Side-chain swaps in a nanobody against an ASCH domain-containing protein

The target is an ASCH domain-containing protein with the sequence: MTAIIPTRGLIVREPWVSLLLSGEKTWELRGSRTARRGKTALIGSGTGTVLGEADLIDVVGPLSRADIGVSVDRHRVVRDWKTEAMPYANTYAWVFERPSRYPIARPYAHPPGAVIWVKL

The starting nanobody, numbered sequentially like the target, is: QLQLQESGPGLVKPSETLSLTCTVSGGSISSIFYFWGWIRQPPGKGLEWIGDIYYKGYTNYNPSLENRVTISVDTSKNQFSLKLSSVTAADTAVYYCARKRNGFSNDPSRYVRGQGTLVTVSS

Co-folded model of the target and the binder:
């Protein structure tokens, strides 16, 4: 039996990766667009493992401060979006659906220097 | 109203482990929106961030202390704790438990702090 295996993994820090995997977070905030779509492995930053997967279905942005501030129910990041320094020159939401956490985290070989995407 | 109350021994002998508990009332420790942290202020010095914990157990530690620090959470008691091993006189400080919104940096000014408790390291 052959399962569909994601060919790309996205590195995400805790607690954000776990919130994506639970479905509580659907918008992952990033400083750039991506053209990638479809089934995406989710890697916990610093863990050496793939924790699960979700479908990357859209990229929205660039978002204004107001757009980010009213979207807390999607991205789950709480800070003073009106006054805080923005972490990116332009902010985009990478939109995920259909999260699935694996019962056992899967080790992978982490390429030196990879910080966003990992080829699997 | 959120209240953060530090408890633990005020005097610790050199080389022993400093142990503090923070009891959270007026809010739940099991929140996706907050980290729960420890900050200290040595006499006559500025605030130093020690570390924090997310209620599911994920920790962040100040690299200068990480080899000696353990922060833990007990969601059933609405509490989190600090252990700092191998203390010296340099660890004498007022210790604060604190809460930070999940999107804020680890700057001590970003935390809402408790009243604080003085811990003296002395023989």
């Amino acid at each position: 039996m052959t399962a569909i295996i994601p060919t790309r993994g996205l590195i995400v820090r805790e607690p954000w990766v776990s919130l994506l995997l639970s479905g509580e977070k659907t918008w992952e905030l990033r400083g750039s667009r991506t053209a990638r779509r479809g089934k995406t492995a989710l890697i916990g930053s610093g863990t050496g493992t793939v924790l699960g997967e979700a479908d990357l279905i859209d990229v929205v942005g660039p978002l204004s401060r107001a757009d980010i501030g009213v979207s807390v129910d999607r991205h789950r990041v709480v800070r003073d979006w009106k006054t805080e320094a923005m972490p990116y020159a332009n902010t985009y939401a990478w939109v995920f659906e259909r999260p699935s956490r694996y019962p056992i985290a899967r080790p992978y070989a982490h390429p030196p220097g990879a910080v966003i995407w990992v080829k699997l | 109203q959120l209240q953060l109350q530090e408890s633990g021994p005020g005097l610790v002998k050199p080389s022993e482990t400093l142990s503090l508990t923070c009891t959270v009332s007026g809010g739940s420790i099991s929140s996706i929106f907050y980290f729960w942290g420890w900050i200290r202020q040595p006499p006559g010095k500025g605030l130093e961030w020690i570390g924090d914990i997310y209620y599911k157990g994920y920790t962040n530690y100040n690299p200068s202390l990480e080899n000696r620090v353990t922060i833990s959470v007990d969601t059933s008691k609405n509490q989190f704790s600090l252990k700092l091993s191998s203390v010296t006189a340099a660890d004498t400080a007022v210790y604060y438990c604190a809460r930070k919104r999940n999107g804020f940096s680890n700057d001590p000014s970003r935390y809402v702090r408790g009243q604080g408790t003085l811990v003296t390291v002395s023989s």

All structures here are computed, and every effect on binding is a prediction drawn from them, not a measurement.

The first mutant carries Tyr58Lys in the nanobody's CDR2 and is predicted to bind far more weakly than the starting design. Tyr58 lies against the target's Glu14 and hydrogen-bonds to its Ser18. A lysine might seem a good partner for the glutamate, but with it the nanobody cannot be placed reliably on the target. The likely inference is that a flexible, charged chain cannot replace the broad surface of the ring. The starting sequence remains the working design.

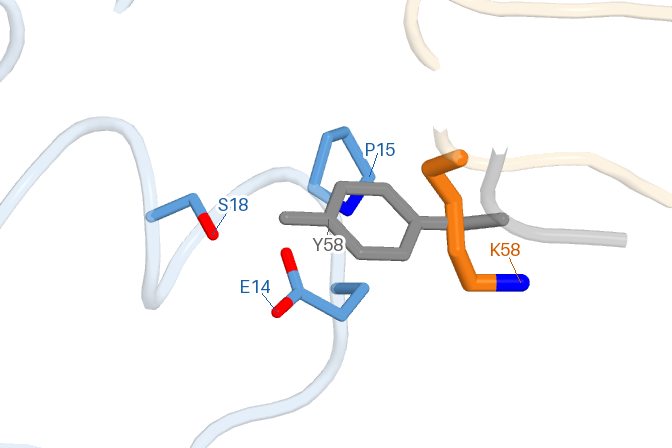
Tyr58Lys near target Glu14, Pro15 and Ser18, with the old side chain in gray, the new one in orange and target residues in blue. Dashes in these pictures mark polar contacts in a single prediction; the discussion ignores those that don't recur across predictions.

Phe33Tyr, in CDR1, is predicted to strengthen binding. The phenylalanine rests on Arg76 and Val78 in a target loop, and tyrosine keeps this packing while adding a hydrogen bond to Arg76. Its hydroxyl appears to supply a polar contact at little cost to the fit of the ring. The swap enters the working design.

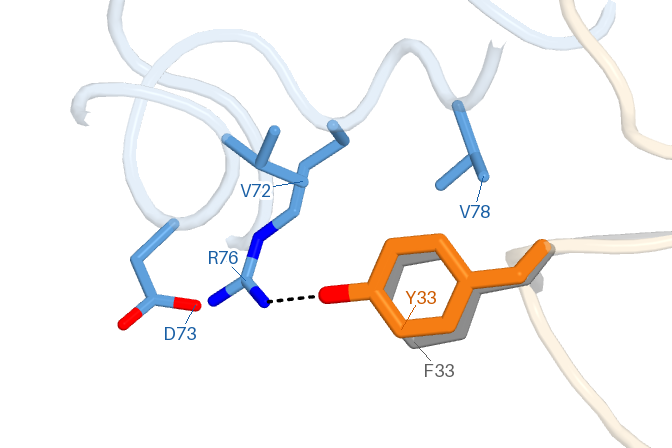
Phe33Tyr with target Val72, Asp73, Arg76 and Val78.

Ile29Val, also in CDR1, leaves predicted binding about the same. Neither residue makes a lasting contact with the target, which probably explains why shortening the side chain matters so little. The working design keeps Ile29.

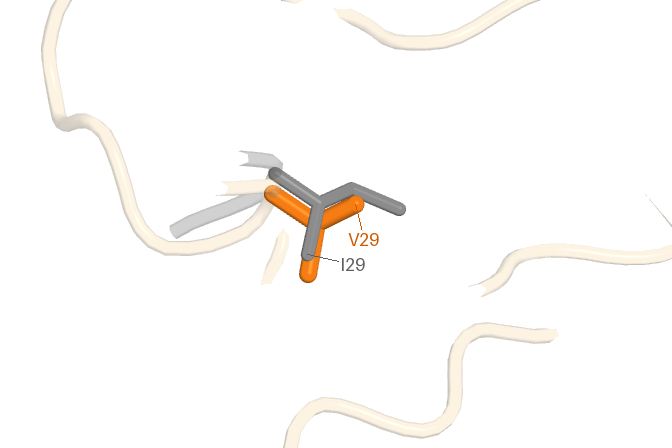
Ile29Val, with no target residue near enough to be drawn.

With Tyr55Ala in CDR2, the nanobody is predicted to bind more tightly. Neither the tyrosine nor the alanine touches the target consistently, so the contacts do not explain the gain. An indirect effect on how the loop settles is possible but unproven. Ala55 is carried forward alongside Tyr33.

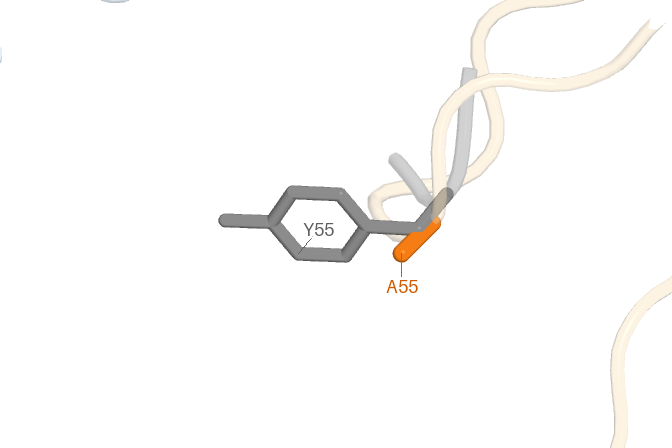
Tyr55Ala, with no target residue within drawing range.

The CDR3 swap Asn102Gly is predicted to weaken binding greatly. Asn102 sits against the target's Trp16 and hydrogen-bonds to the backbone of its Arg76 and Val78, thereby engaging a helix and a loop at once. Glycine has no side chain to do this work, and the mutant finds no dependable binding position. The swap is set aside.

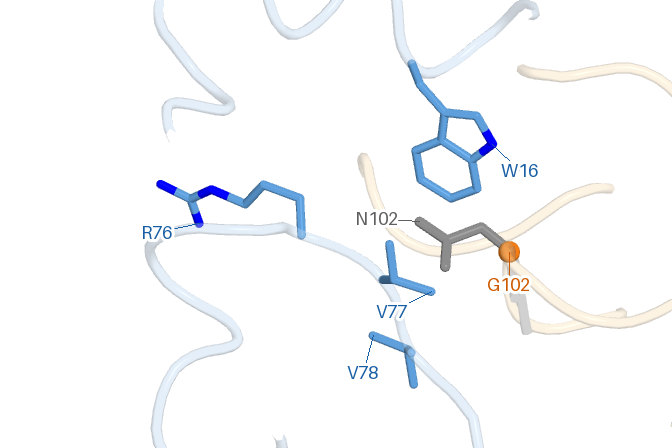
Asn102Gly laid onto the working design's pose, with target Trp16, Arg76, Val77 and Val78.

One position earlier in CDR3, the Arg101Ile mutant is predicted to bind more weakly. In the working design, Arg101 contacts target Val78 and forms a salt bridge with target Asp80. Isoleucine still meets Val78 and also reaches the target's Arg79, but it cannot pair with a carboxylate. The added packing seems too little to repay the lost charge interaction, and Arg101 stays.

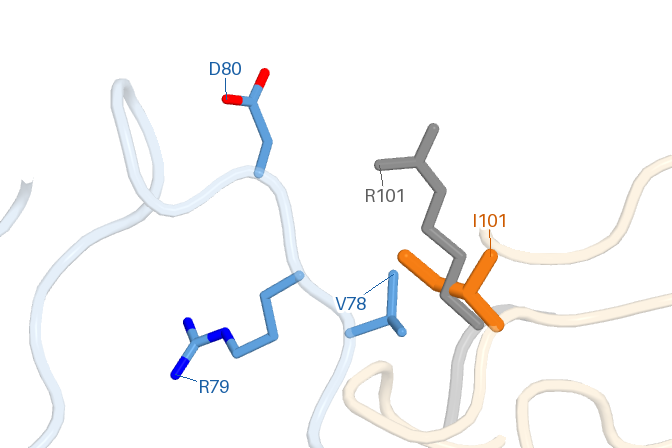
Arg101Ile beside target Val78, Arg79 and Asp80.

Phe104Tyr, further along CDR3, is predicted to strengthen binding. The phenylalanine lies against target Arg79. Tyrosine preserves that contact, packs against the target's Glu84, and hydrogen-bonds both to Glu84 and to the target backbone at Asp80. This charged stretch of loop apparently suits a ring with a polar tip. Tyr104 joins Tyr33 and Ala55 in the working design.

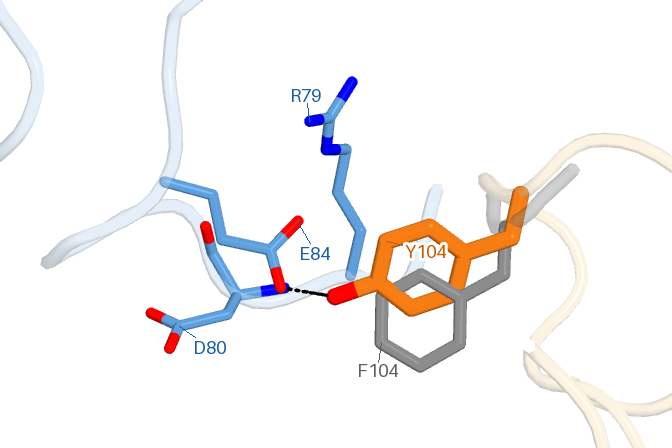
Phe104Tyr with target Arg79, Asp80 and Glu84.

At the same position, Tyr104Leu gives a nanobody that is predicted to bind more weakly. Leucine retains the packing against target Arg79 but loses the contacts with target Asp80 and Glu84. Like phenylalanine, it has no side-chain group able to hydrogen-bond, which supports the view that hydrophobic bulk meets only part of this site's needs. Tyr104 is retained.

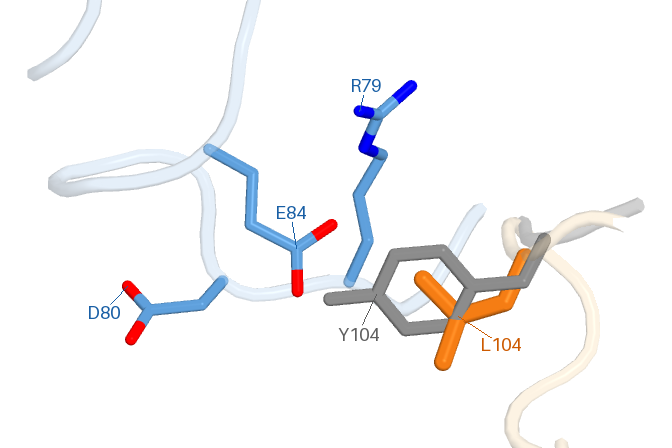
Tyr104Leu with target Arg79, Asp80 and Glu84.

Tyr33Phe restores the original CDR1 residue and is predicted to weaken binding. Either ring nestles against the target's Val72, Arg76 and Val78, but the hydrogen bond to Arg76 disappears with the hydroxyl. Because the packing partners are unchanged, that bond is the most plausible source of tyrosine's advantage. The working design keeps Tyr33.

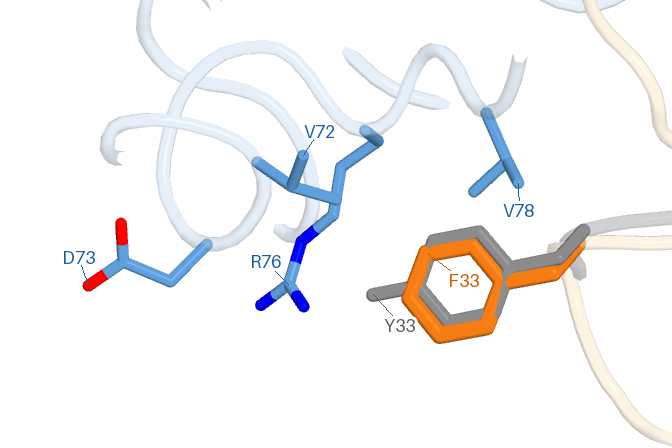
Tyr33Phe among target Val72, Asp73, Arg76 and Val78.

The mutant with Arg110Tyr in CDR3 is predicted to bind about as tightly as the working design. Arg110 forms a salt bridge with target Glu84, but it also brings its positive charge close to target Arg79. Tyrosine has no persistent contact with the target. An attraction and a repulsion are thus removed together and may roughly cancel. The swap is not adopted.

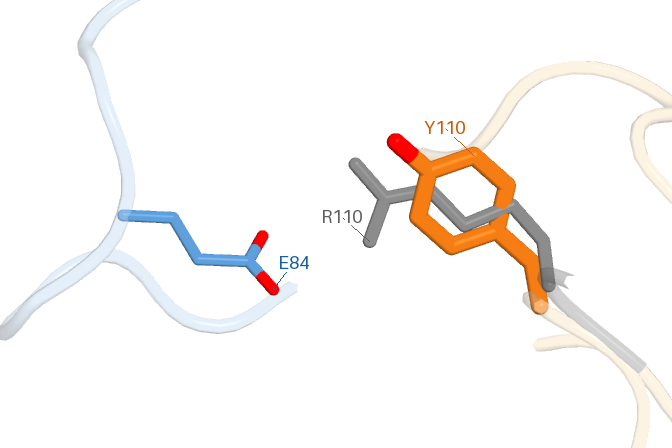
Arg110Tyr near target Glu84.

Gly103Asp, in CDR3, is predicted to weaken binding sharply. The backbone of Gly103 hydrogen-bonds directly to the backbone of target Val78, which requires the chains to approach closely. Aspartate gains a salt bridge with target Arg79, but the backbone bond is lost and the nanobody docks differently. The new charge pair seems a poor exchange for the original fit, so Gly103 remains.

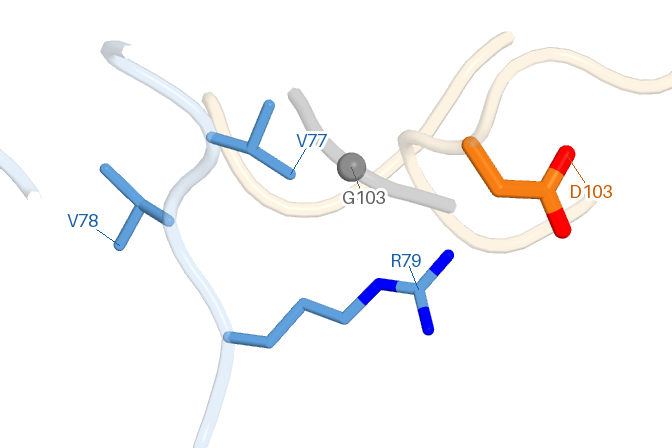
Gly103Asp with target Val77, Val78 and Arg79.

Next door in CDR3, the Asn102Arg mutant is predicted to bind much more weakly. The compact asparagine fits against target Trp16 while bonding to the target backbone at Arg76 and Val78. With arginine, no reliable arrangement of the complex emerges. Although arginine is a capable hydrogen-bond donor, its length and charge probably prevent it from reproducing that geometry. Asn102 is kept.

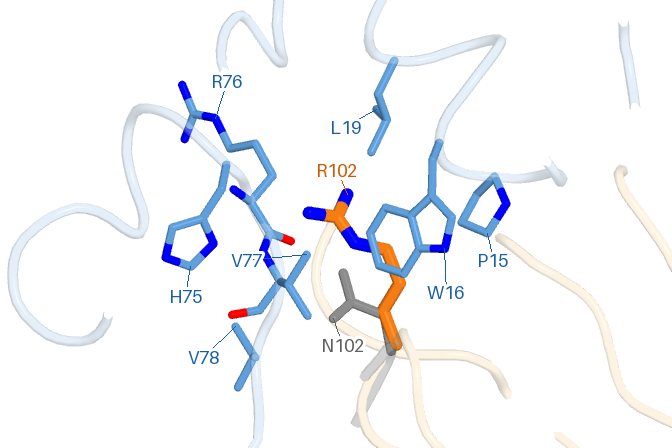
Asn102Arg laid onto the working design's pose, with target residues including Trp16, Arg76, Val77 and Val78.

With Gly103Met, the nanobody is predicted to bind far more weakly. Methionine preserves glycine's backbone hydrogen bond to target Val78 and adds packing against target Val77 and Arg79, yet the nanobody shifts on the target. Making room for the side chain may disturb the surrounding interface by more than the new contacts are worth. The working design is unchanged.

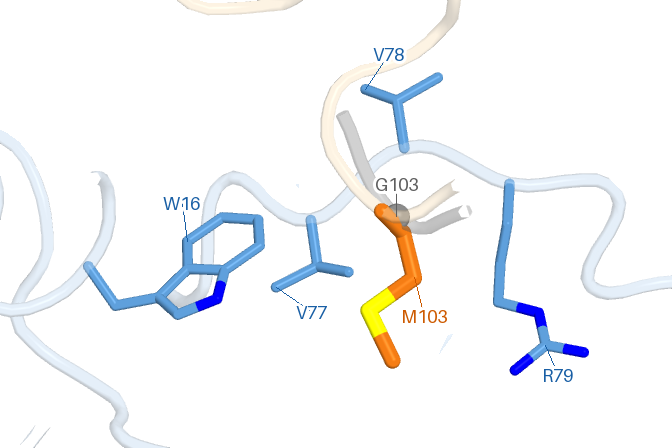
Gly103Met with target Trp16, Val77, Val78 and Arg79.

Asn102Gln lengthens the CDR3 side chain by a methylene group and is predicted to weaken binding severely. Glutamine offers the same amide as asparagine, but the modeled complex becomes too uncertain to show whether it can reach target Trp16 or the backbone of target Arg76 and Val78. Taken with the glycine and arginine mutants, this suggests that the site needs an amide held at just the reach of asparagine. Asn102 again stays.

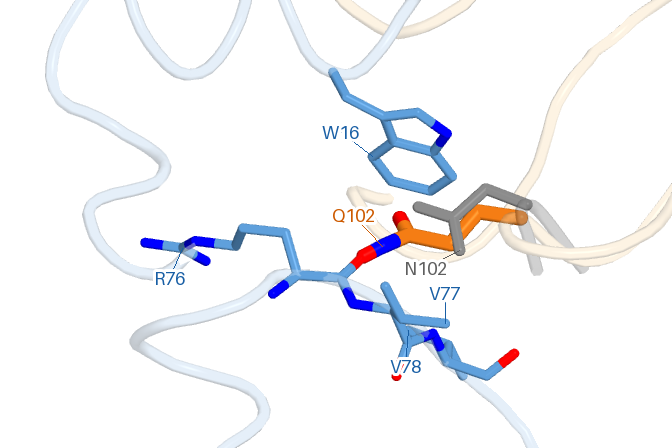
Asn102Gln with target Trp16, Arg76, Val77 and Val78.

In CDR1, the Phe35Ile mutant is predicted to bind more weakly. Phe35 rests against Pro15 in a target helix, whereas isoleucine makes no stable contact. Aromatic faces pack well against proline rings, and the shorter, branched side chain probably cannot span the gap. The nanobody's Tyr58 picks up packing and a hydrogen bond with target Ser18 in this mutant, evidently without making up the loss. Phe35 is retained.

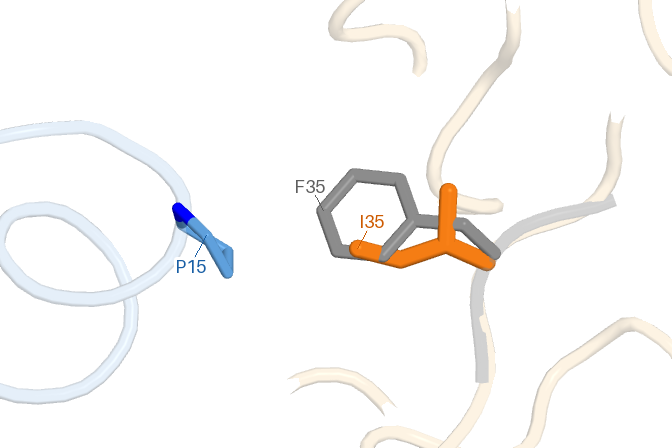
Phe35Ile beside target Pro15.

Gly103Phe, in CDR3, is predicted to weaken binding. The backbone hydrogen bond to target Val78 survives, and the ring adds contacts with target Val77 and Arg79. The penalty is smaller than with aspartate or methionine, so size alone does not explain the series, and the contacts do not reveal the cost. Glycine may allow a close approach or a backbone shape that all of these side chains hinder. The swap is not carried forward.

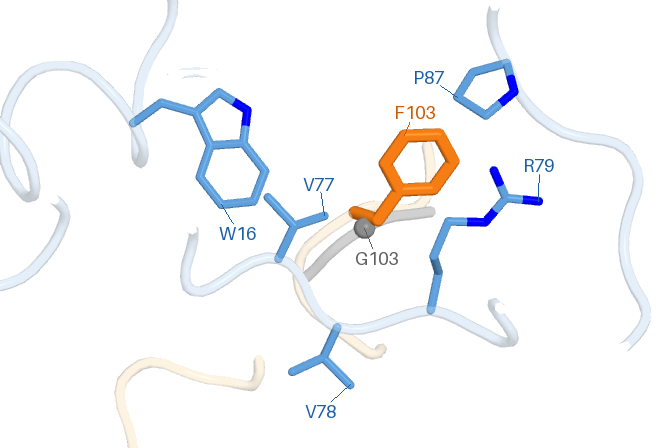
Gly103Phe with target Trp16, Val77, Val78, Arg79 and Pro87.

The best design overall combines Phe33Tyr, Tyr55Ala and Phe104Tyr and is predicted to bind far more tightly than the starting nanobody, with a confidently modeled interface. Its sequence is: QLQLQESGPGLVKPSETLSLTCTVSGGSISSIYYFWGWIRQPPGKGLEWIGDIYAKGYTNYNPSLENRVTISVDTSKNQFSLKLSSVTAADTAVYYCARKRNGYSNDPSRYVRGQGTLVTVSS

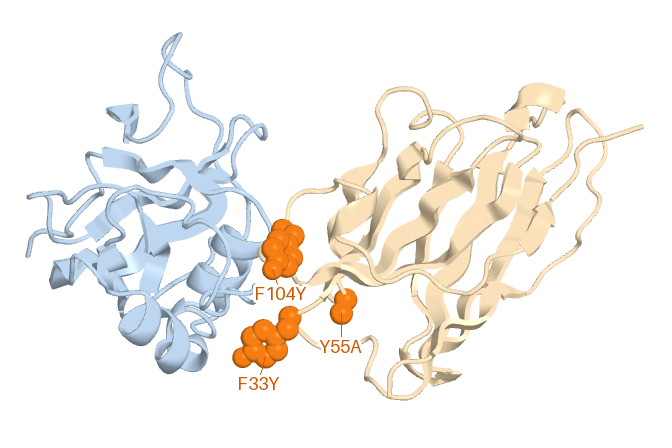
The whole final complex, with the target in pale blue, the nanobody in pale orange and the side chains that differ from the start as orange spheres.

Against this target, the predictions favor a binder whose CDR3 fits closely along the target loop around Val78. Asparagine at binder position 102 bonds to that loop's backbone while touching target Trp16, and glycine at 103 pairs backbone with backbone. Around this core, tyrosines are preferred at binder positions 33 and 104, where the rings pack and the hydroxyls can find polar partners: target Arg76 for the former, and target Glu84 and the Asp80 backbone for the latter.

The predictions also favor keeping the binder's aromatic Phe35 and Tyr58 against target Pro15 and Glu14, respectively. Arginine is preferred to isoleucine at binder position 101, although its salt bridge is absent from the final model, and alanine to tyrosine at 55, for reasons that remain unclear. Binder positions 29 and 110 tolerate the swaps tried. The binder's Ile32 and Tyr54 add packing and its Lys56 pairs with target Glu24, but their importance is untested. The changes to avoid are replacing Asn102, even with glutamine, giving position 103 a side chain for the sake of extra contacts, and trading the rings at 35, 58 or 104 for non-aromatic side chains.